User: The target is a Fis family transcriptional regulator from Pseudoalteromonas.

Target sequence: MRKSDKKLDNQIRKVLTPLCEEALKDLAGFSWVTHTVNYQKFPQSLQVACVFEDANALSHFKNSEQLDSTRSQIEGALKQININTAAIKECVIFVTKHNAP

Starting binder sequence: QSSFEGLSPEQEELYEAFEELLEENRDKFSKQQREEFLVKFYLILRAGMAEEFSGGKSKSAREIAELALRYIIENGDWNPIRKQ

Backbone model:
């Protein structure tokens, strides 16, 4: 990973951290948020994942009024560091924990 | 396995190889770490980063999974922000 890639990765972490502390951790069943980027295909490759404890929690969240506001909050945080989220298909995804072997 | 949503059959093979790698090394990582690594690798696949690990060479799914795990460990300076 190049120095410029690490700097961008750190910038993304720095805007997501306060959002998690202020909003995401209050979502029922929310467990963690993470991201990844293929820097050769940036910004289109950026994915931010909010991970929920189980399928029931995820389903309730997706059917709640919080889905749209949470997506907007994450996209807004990314816009603070000049990431054009309108150019990113499925920038924010919501998943459950994956079973660990 | 709902975790495969949005993955091609080729990417599913990579994901399965990564699962096998983590199982073989379960003594080195907590269950929580392995869950985090799985989600991270899933995102790596969706971002098309598996091609970066090939480096322009043909590599097996297992070789790619090993490189990705090393990448996640060495470049995972942001660990998940957790509900306390």
């Amino acid at each position: 990973m190049r120095k410029s890639d690490k700097k961008l990765d750190n910038q993304i972490r720095k805007v997501l951290t306060p959002l998690c502390e202020e909003a995401l951790k209050d979502l029922a069943g929310f467990s963690w948020v993470t991201h990844t980027v293929n820097y050769q295909k940036f910004p289109q490759s950026l994915q931010v994942a909010c991970v929920f404890e189980d399928a029931n929690a995820l389903s309730h969240f997706k059917n709640s009024e919080q889905l749209d506001s949470t997506r907007s909050q994450i996209e807004g945080a990314l816009k603070q560091i000049n990431i054009n989220t309108a150019a990113i298909k499925e920038c924010v995804i919501f998943v459950t924990k994956h079973n660990a072997p | 396995q709902s975790s495969f949503e949005g993955l091609s059959p080729e990417q599913e093979e990579l994901y399965e190889a990564f699962e096998e790698l983590l199982e073989e090394n379960r003594d080195k990582f907590s269950k929580q770490q392995r869950e985090e690594f799985l989600v991270k690798f899933y995102l790596i696949l969706r971002a098309g980063m598996a091609e970066e690990f090939s480096g322009g060479k043909s590599k097996s799914a297992r070789e790619i999974a090993e490189l990705a795990l090393r990448y996640i460990i060495e470049n995972g300076d942001w660990n998940p922000i957790r509900k306390q």

Expert: All structures and effects on binding here are a prediction model's estimates, presumably reasonable but not measured.

User: What does L38A do? Leu38, in the binder's second helix, rests against target His98 and Ala100.

Expert: It is predicted to be neutral, so the starting design remains the reference. Ala38 has no steady partner, and binder Tyr15, Val39 and Tyr42 lose contacts with target His98, suggesting that this patch contributes little.

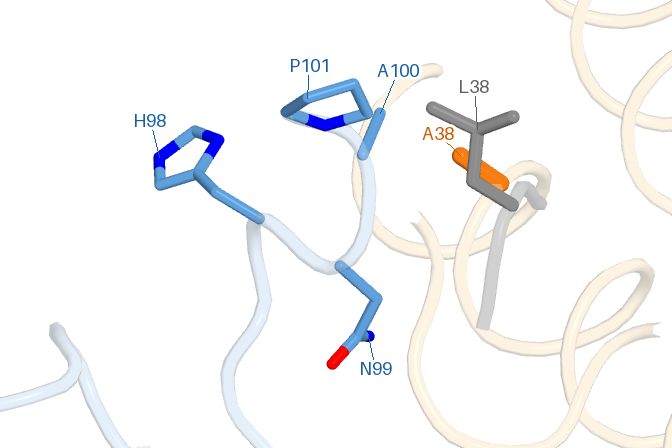
L38A beside target His98, Ala100 and Pro101, with the old side chain gray, the new one orange and target residues blue. Each close-up shows one of several predicted models, with close polar atoms joined by dashes; a bond that most other predictions lack is treated as absent in the text.

User: And P80Y? That binder loop proline lies against target Trp32.

Expert: This substitution is predicted to be harmless, but brings no gain and is not kept. The tyrosine touches target Trp32 and Thr34, while binder Glu51 loses its salt bridge to target Lys41. The changes may offset each other.

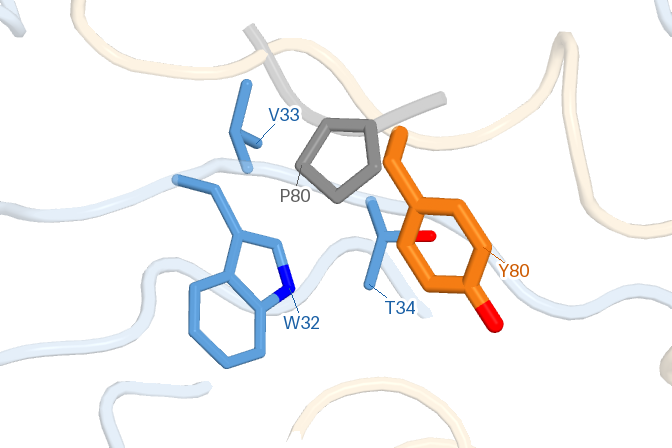
P80Y with target Trp32, Val33 and Thr34.

User: What about S3M, at a binder loop serine that grazes target His98?

Expert: The prediction is neutral, and the reference stands. Methionine only brushes target Val95 and Thr96, probably burying too little surface to matter.

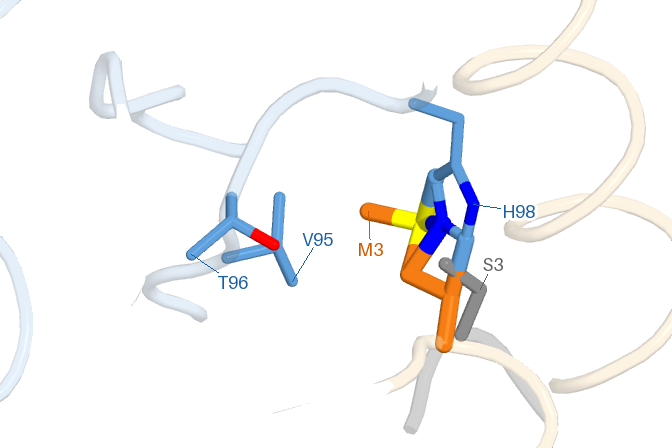
S3M near target Val95, Thr96 and His98.

User: Lys31, in binder helix 2, just reaches target Ala100. How does K31R fare?

Expert: It is predicted to be neutral and is left behind. Arginine keeps the positive charge and merely skims target Asn99 and Ala100, as might be expected of a conservative change at the rim.

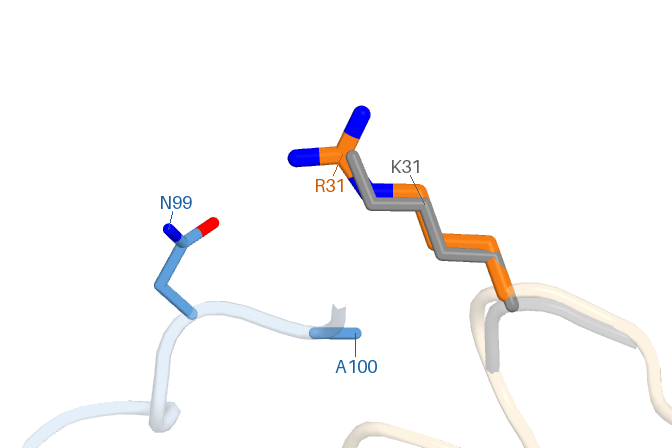
K31R beside target Asn99 and Ala100.

User: What happens with A47V? Ala47, in the same helix, lightly touches target Thr36, Asn38 and Ser45.

Expert: This mutant is predicted to be beneficial and becomes the reference. Val47 nestles against those residues and target Gln47, and its backbone hydrogen-bonds to target Asn38. Binder Lys40 also gains a hydrogen bond to target Thr36, and binder Asp77 a salt bridge to target Lys6. Valine's extra methyl groups probably fill a shallow hollow that alanine leaves open.

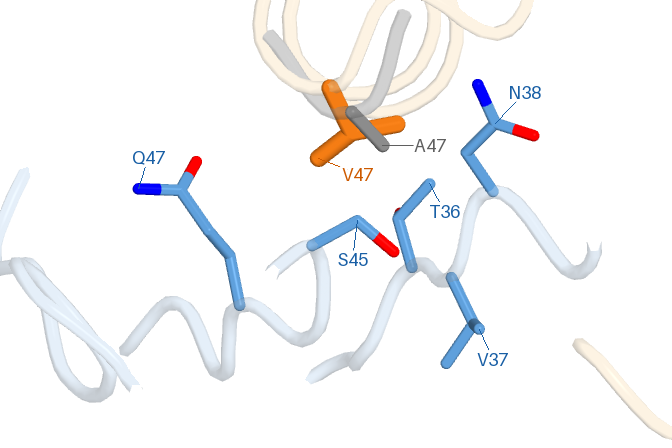
A47V among target Thr36, Asn38, Ser45 and Gln47.

User: Binder Glu36, also in helix 2, leans on target Trp32. What about E36I?

Expert: It is predicted to be harmful, so glutamate stays. Isoleucine still meets target Trp32, and that local contact does not explain the decline. Farther away, binder Asp77 loses its salt bridge and binder Trp78 parts from target Met1.

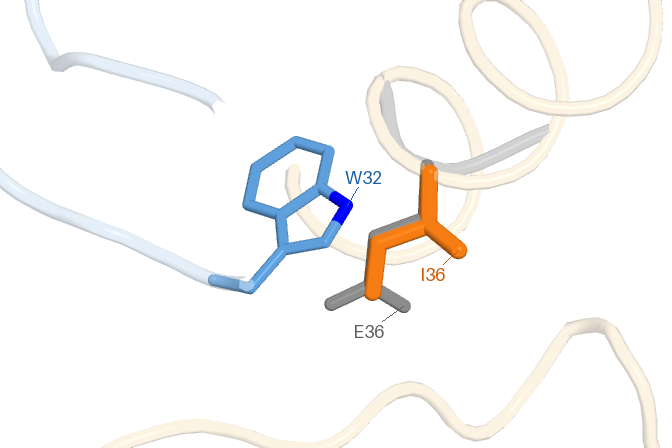
E36I against target Trp32.

User: And V39Q? Val39 extends from binder helix 2 to target Trp32, Val51 and His98.

Expert: Glutamine is predicted to be severely deleterious and is dropped. No reliable bound arrangement emerges, so new contacts cannot be read. A longer, polar side chain probably suits this largely nonpolar patch poorly, since burying an amide without hydrogen-bond partners is costly.

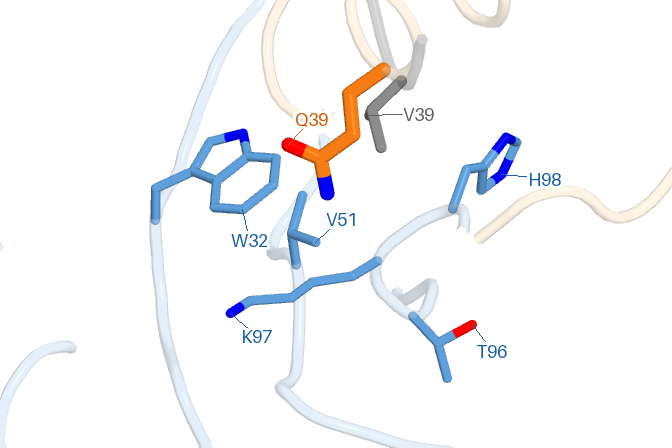
V39Q laid onto the reference pose, near target Trp32, Val51 and His98.

User: Arg46 in binder helix 2 hydrogen-bonds to target Gln47 and forms a salt bridge with target Glu90. What does R46P do?

Expert: The substitution is predicted to be very harmful, and arginine is retained. The binder's placement becomes uncertain. Proline cannot make either interaction and lacks the backbone NH that a helix uses, so lost contacts, a distorted helix or both could be responsible.

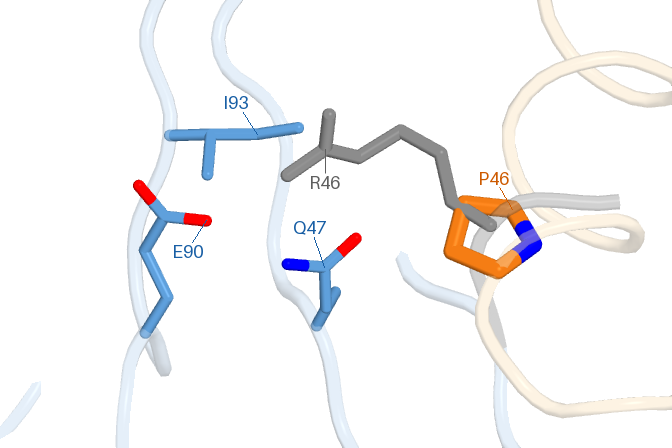
R46P superimposed on the reference pose, with target Gln47, Glu90 and Ile93.

User: What about V47H, replacing the binder valine that sits among target Thr36, Asn38, Ser45 and Gln47?

Expert: Histidine is predicted to be strongly deleterious, so valine stays. The ring touches target Ser45 and Gln47 and hydrogen-bonds to the Ser45 backbone, but leaves Thr36 and Asn38. Binder Lys40, Arg46 and Gly48 all lose hydrogen bonds to the target, suggesting that the ring is too bulky to let its neighbors settle.

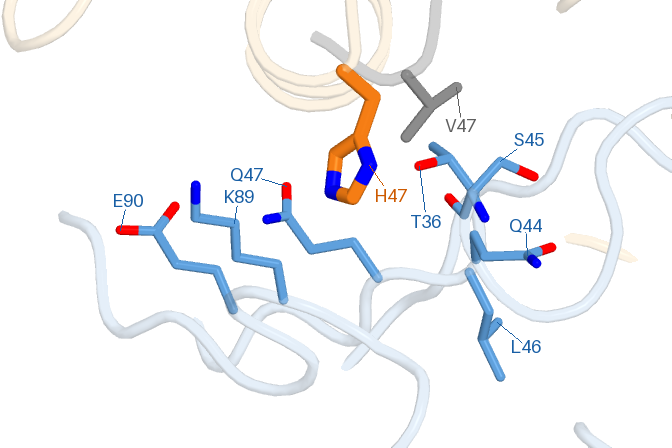
V47H with target Thr36, Ser45 and Gln47.

User: And V47Q, at that same valine?

Expert: This too is predicted to be very harmful and is discarded. The glutamine touches and hydrogen-bonds to target Thr36, but valine's other contacts vanish, as do the same neighboring hydrogen bonds. The site appears to favor a compact nonpolar group over a larger polar one.

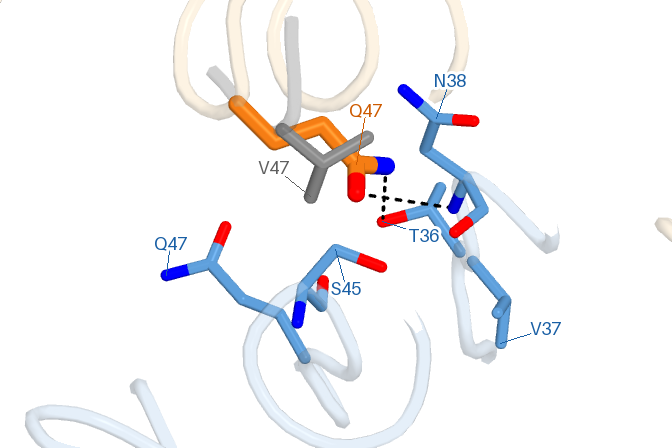
V47Q with target Thr36, Asn38, Ser45 and Gln47.

User: Leu43, in binder helix 2, covers Thr36 and Ala49 on the target's strands. How does L43N fare?

Expert: It is predicted to be highly deleterious, leaving the reference unchanged. The mutant has no dependable docked position. Asparagine is shorter and polar, so it probably cannot replace leucine's hydrophobic contact with the strands.

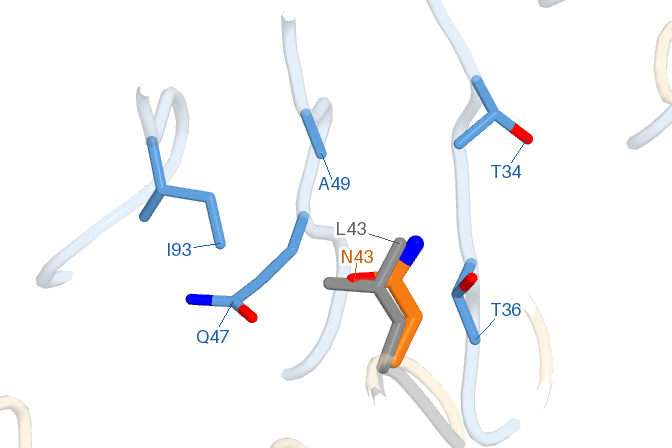
L43N laid onto the reference pose, near target Thr36, Ala49 and Ile93.

User: What about M49Y/W78N/N79G? Met49 in binder helix 3 touches target Asn38. In the binder's tail loop, Trp78 contacts target Met1 and Asp9, and the Asn79 backbone hydrogen-bonds to target Arg13.

Expert: Together they are predicted to be helpful, and all three enter the reference. Tyr49 spans target Asn38 and Tyr39, Asn78 touches and hydrogen-bonds to target Asp9, and Gly79 grazes target Arg13 and Thr34. Broader aromatic contact, a polar partner for the aspartate and a more pliable loop could each contribute, but this mutant cannot separate them.

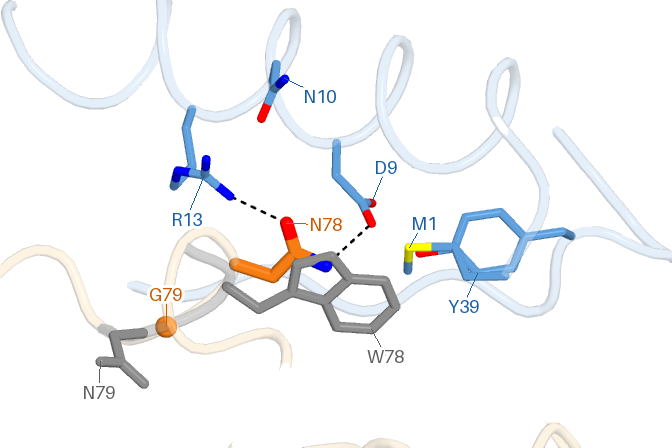
W78N/N79G near target Met1, Asp9, Arg13 and Tyr39.

User: And Q1N/Y15F/G76Q? Binder loop residues Gln1 and Gly76 have no steady target partners, while Tyr15 in helix 1 touches and hydrogen-bonds to target His98.

Expert: The set is predicted to be neutral and is not adopted. Phe15 still meets target His98 but, lacking the hydroxyl, loses the hydrogen bond. Asn1 brushes target Asn99, and Gln76 brushes target Arg13. The individual effects may be small or may cancel.

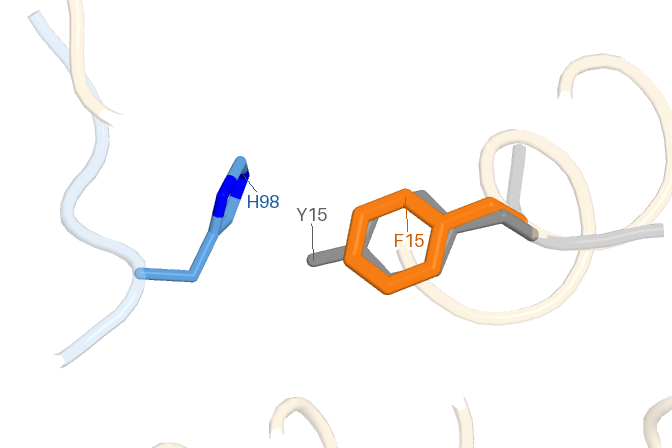
Y15F beside target His98.

User: What does E36I/Y49M/N78E do? Binder Glu36 touches target Trp32, Tyr49 lies on target Asn38 and Tyr39, and Asn78 bonds to target Asp9.

Expert: The combination is predicted to be very harmful and is set aside. Ile36 keeps its contact, Met49 loses target Tyr39, and Glu78 puts a negative charge beside target Asp9. Repulsion is plausible, but it cannot take all the blame, particularly as E36I alone is unfavorable in an earlier reference.

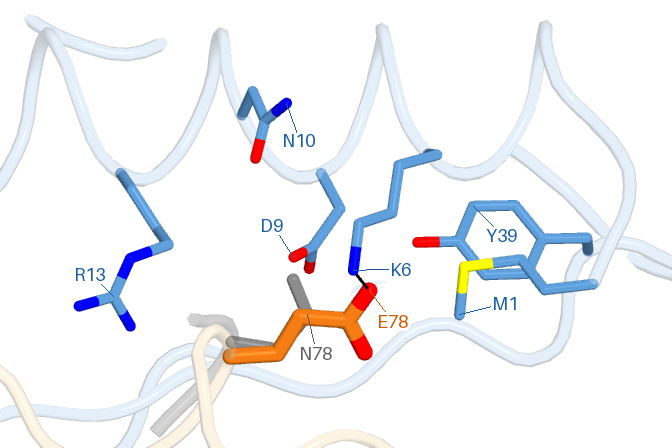
N78E near target Lys6, Asp9 and Arg13.

User: What if the only change is N78Y, at the binder asparagine bonded to target Asp9?

Expert: That is predicted to be deleterious, so asparagine remains. Tyrosine loses hold of target Asp9 and only skims target Arg13. This suggests that the small amide's hydrogen bond is useful and that a large ring fits less well.

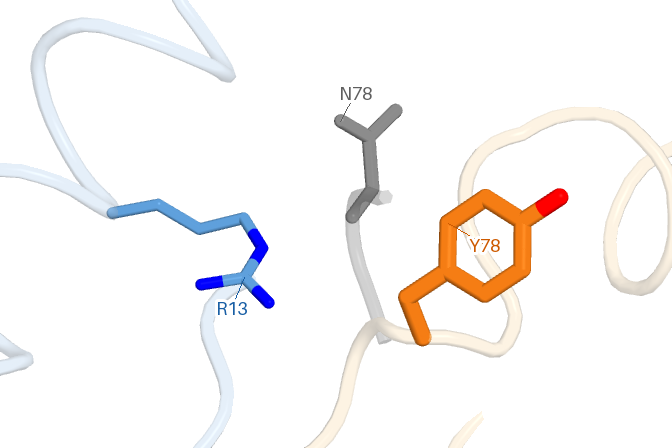
N78Y near target Arg13, with the old binder laid onto the new pose.

User: How about E19Y/Y49M/D77W? Glu19 in binder helix 1 grazes target Pro101, and Tyr49 contacts target Asn38 and Tyr39. Binder loop residue Asp77 has a salt bridge to target Lys6 and a backbone hydrogen bond to target Arg13.

Expert: These are predicted to be harmful together, and none is kept. Tyr19 settles against target Ala100 and Pro101, but Met49 loses target Tyr39, and Trp77 rests on target Lys6 without either polar interaction. The losses may outweigh the added packing, though their shares are unknown.

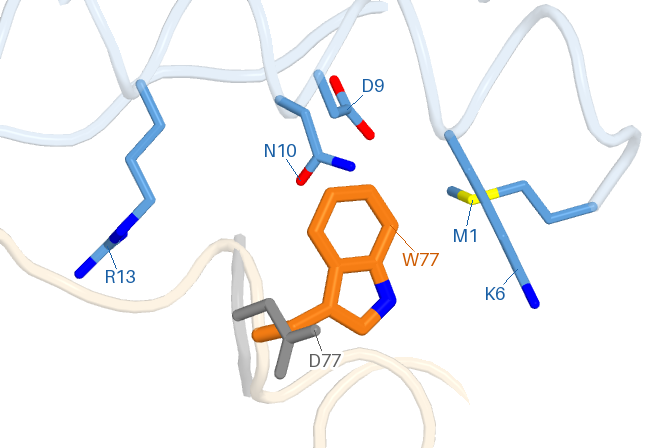
D77W with target Lys6, Asp9 and Arg13.

User: And R46N/N78D/G79S? Binder Arg46 pairs with target Gln47 and Glu90, Asn78 bonds to target Asp9, and Gly79 lightly touches target Arg13 and Thr34.

Expert: This mutant is predicted to be strongly deleterious, so the reference holds. Asn46 keeps the bond to target Gln47 but lacks the salt bridge. Asp78 pairs with target Lys6 yet sits near the like charge of target Asp9, and Ser79 hydrogen-bonds to target Thr34. The lost bridge, repulsion or a stiffer loop could each be involved.

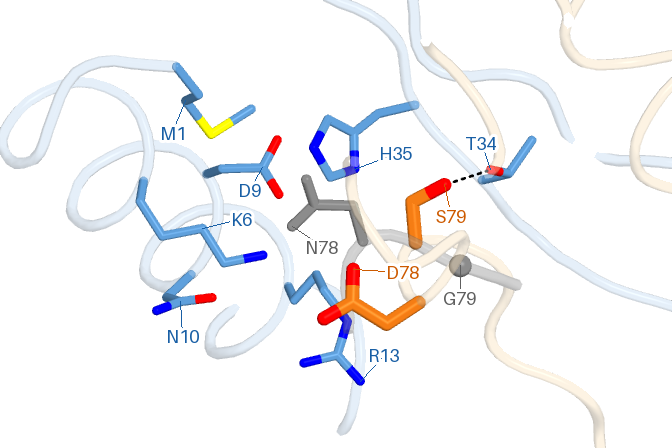
N78D/G79S near target Lys6, Asp9, Arg13 and Thr34.

User: What about G79N alone, restoring asparagine where the binder glycine skims target Arg13 and Thr34?

Expert: The reversal is predicted to be harmful, and glycine stays. Asn79 hydrogen-bonds to target Thr34 and the backbone of target His35. However, binder Asp77 loses its backbone bond to target Arg13, and binder Asn78 its packing against target Asp9. Glycine probably permits a loop shape that serves its neighbors better.

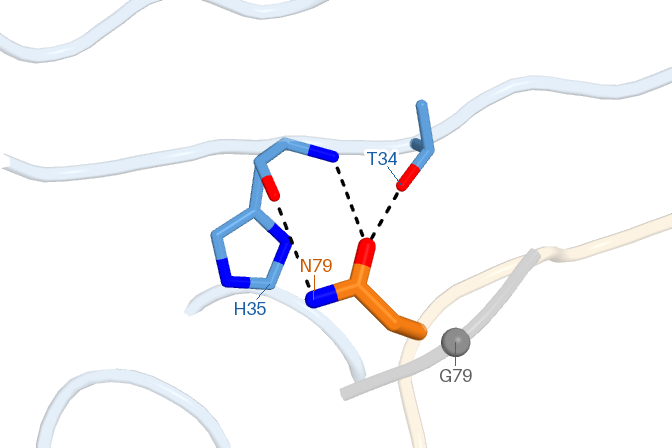
G79N beside target Thr34 and His35.

User: What does G76Q do by itself? That binder loop glycine has no lasting target contact.

Expert: It is predicted to be beneficial, making this mutant the reference. The backbone bond to target Arg13 passes from binder Asp77 to Gln76, binder Tyr71 hydrogen-bonds to target Tyr39, and binder Asn78 shifts its packing from target Asp9 to His35. The gain seems to come from a rearranged loop. In the earlier combination, Q1N, Y15F or both may mask it.

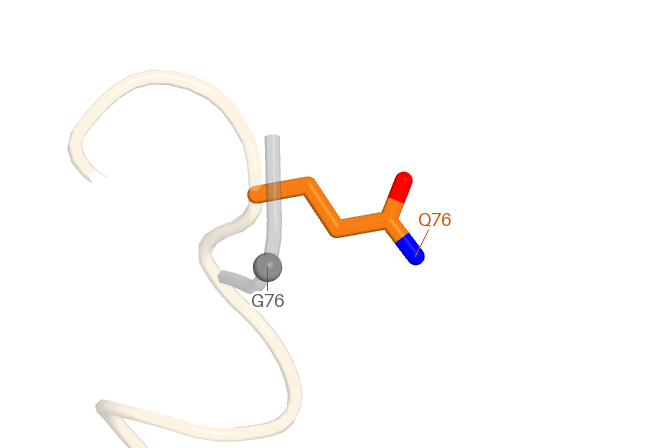
G76Q, with no target residue close enough to be drawn.

User: Which design is best overall?

Expert: The one carrying A47V/M49Y/G76Q/W78N/N79G. It is predicted to be far better than the start, with a confidently modelled interface.

Its sequence: QSSFEGLSPEQEELYEAFEELLEENRDKFSKQQREEFLVKFYLILRVGYAEEFSGGKSKSAREIAELALRYIIENQDNGPIRKQ

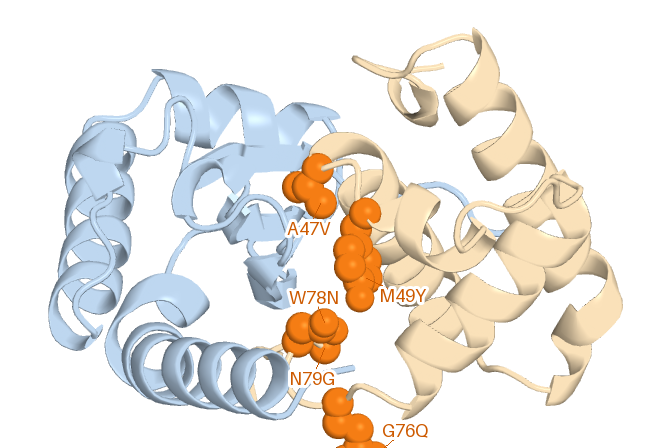
The whole final complex, with the target pale blue, the binder pale orange and side chains that differ from the start as orange spheres.

User: What does this target want from a binder?

Expert: The predictions favor a helix that lays nonpolar side chains across the target's strands: binder Val39 at target Trp32 and Val51, Leu43 at target Thr36 and Ala49, and a compact Val47 beside target Thr36 and Ser45. Alongside them, binder Lys40 supplies hydrogen bonds, and glutamate is preferred to isoleucine at 36. Binder Arg46 seems worth keeping, although its contacts do not persist in the final model.

In the binder's tail, they favor glutamine at 76, a small neutral amide at 78 and glycine at 79. Binder Tyr49 reaches target Tyr39, and binder Ile81 sits against target Leu16, Thr17, Cys20 and Val33, though no mutant isolates either contribution. Binder positions 3, 31, 38 and 80 tolerate the substitutions tried.

The predictions argue against polar side chains at binder 39 and 43, larger polar ones at 47, proline at 46 and probably negative charge at 78, next to target Asp9. They also disfavor gaining a hydrogen bond at the expense of those made by neighboring residues.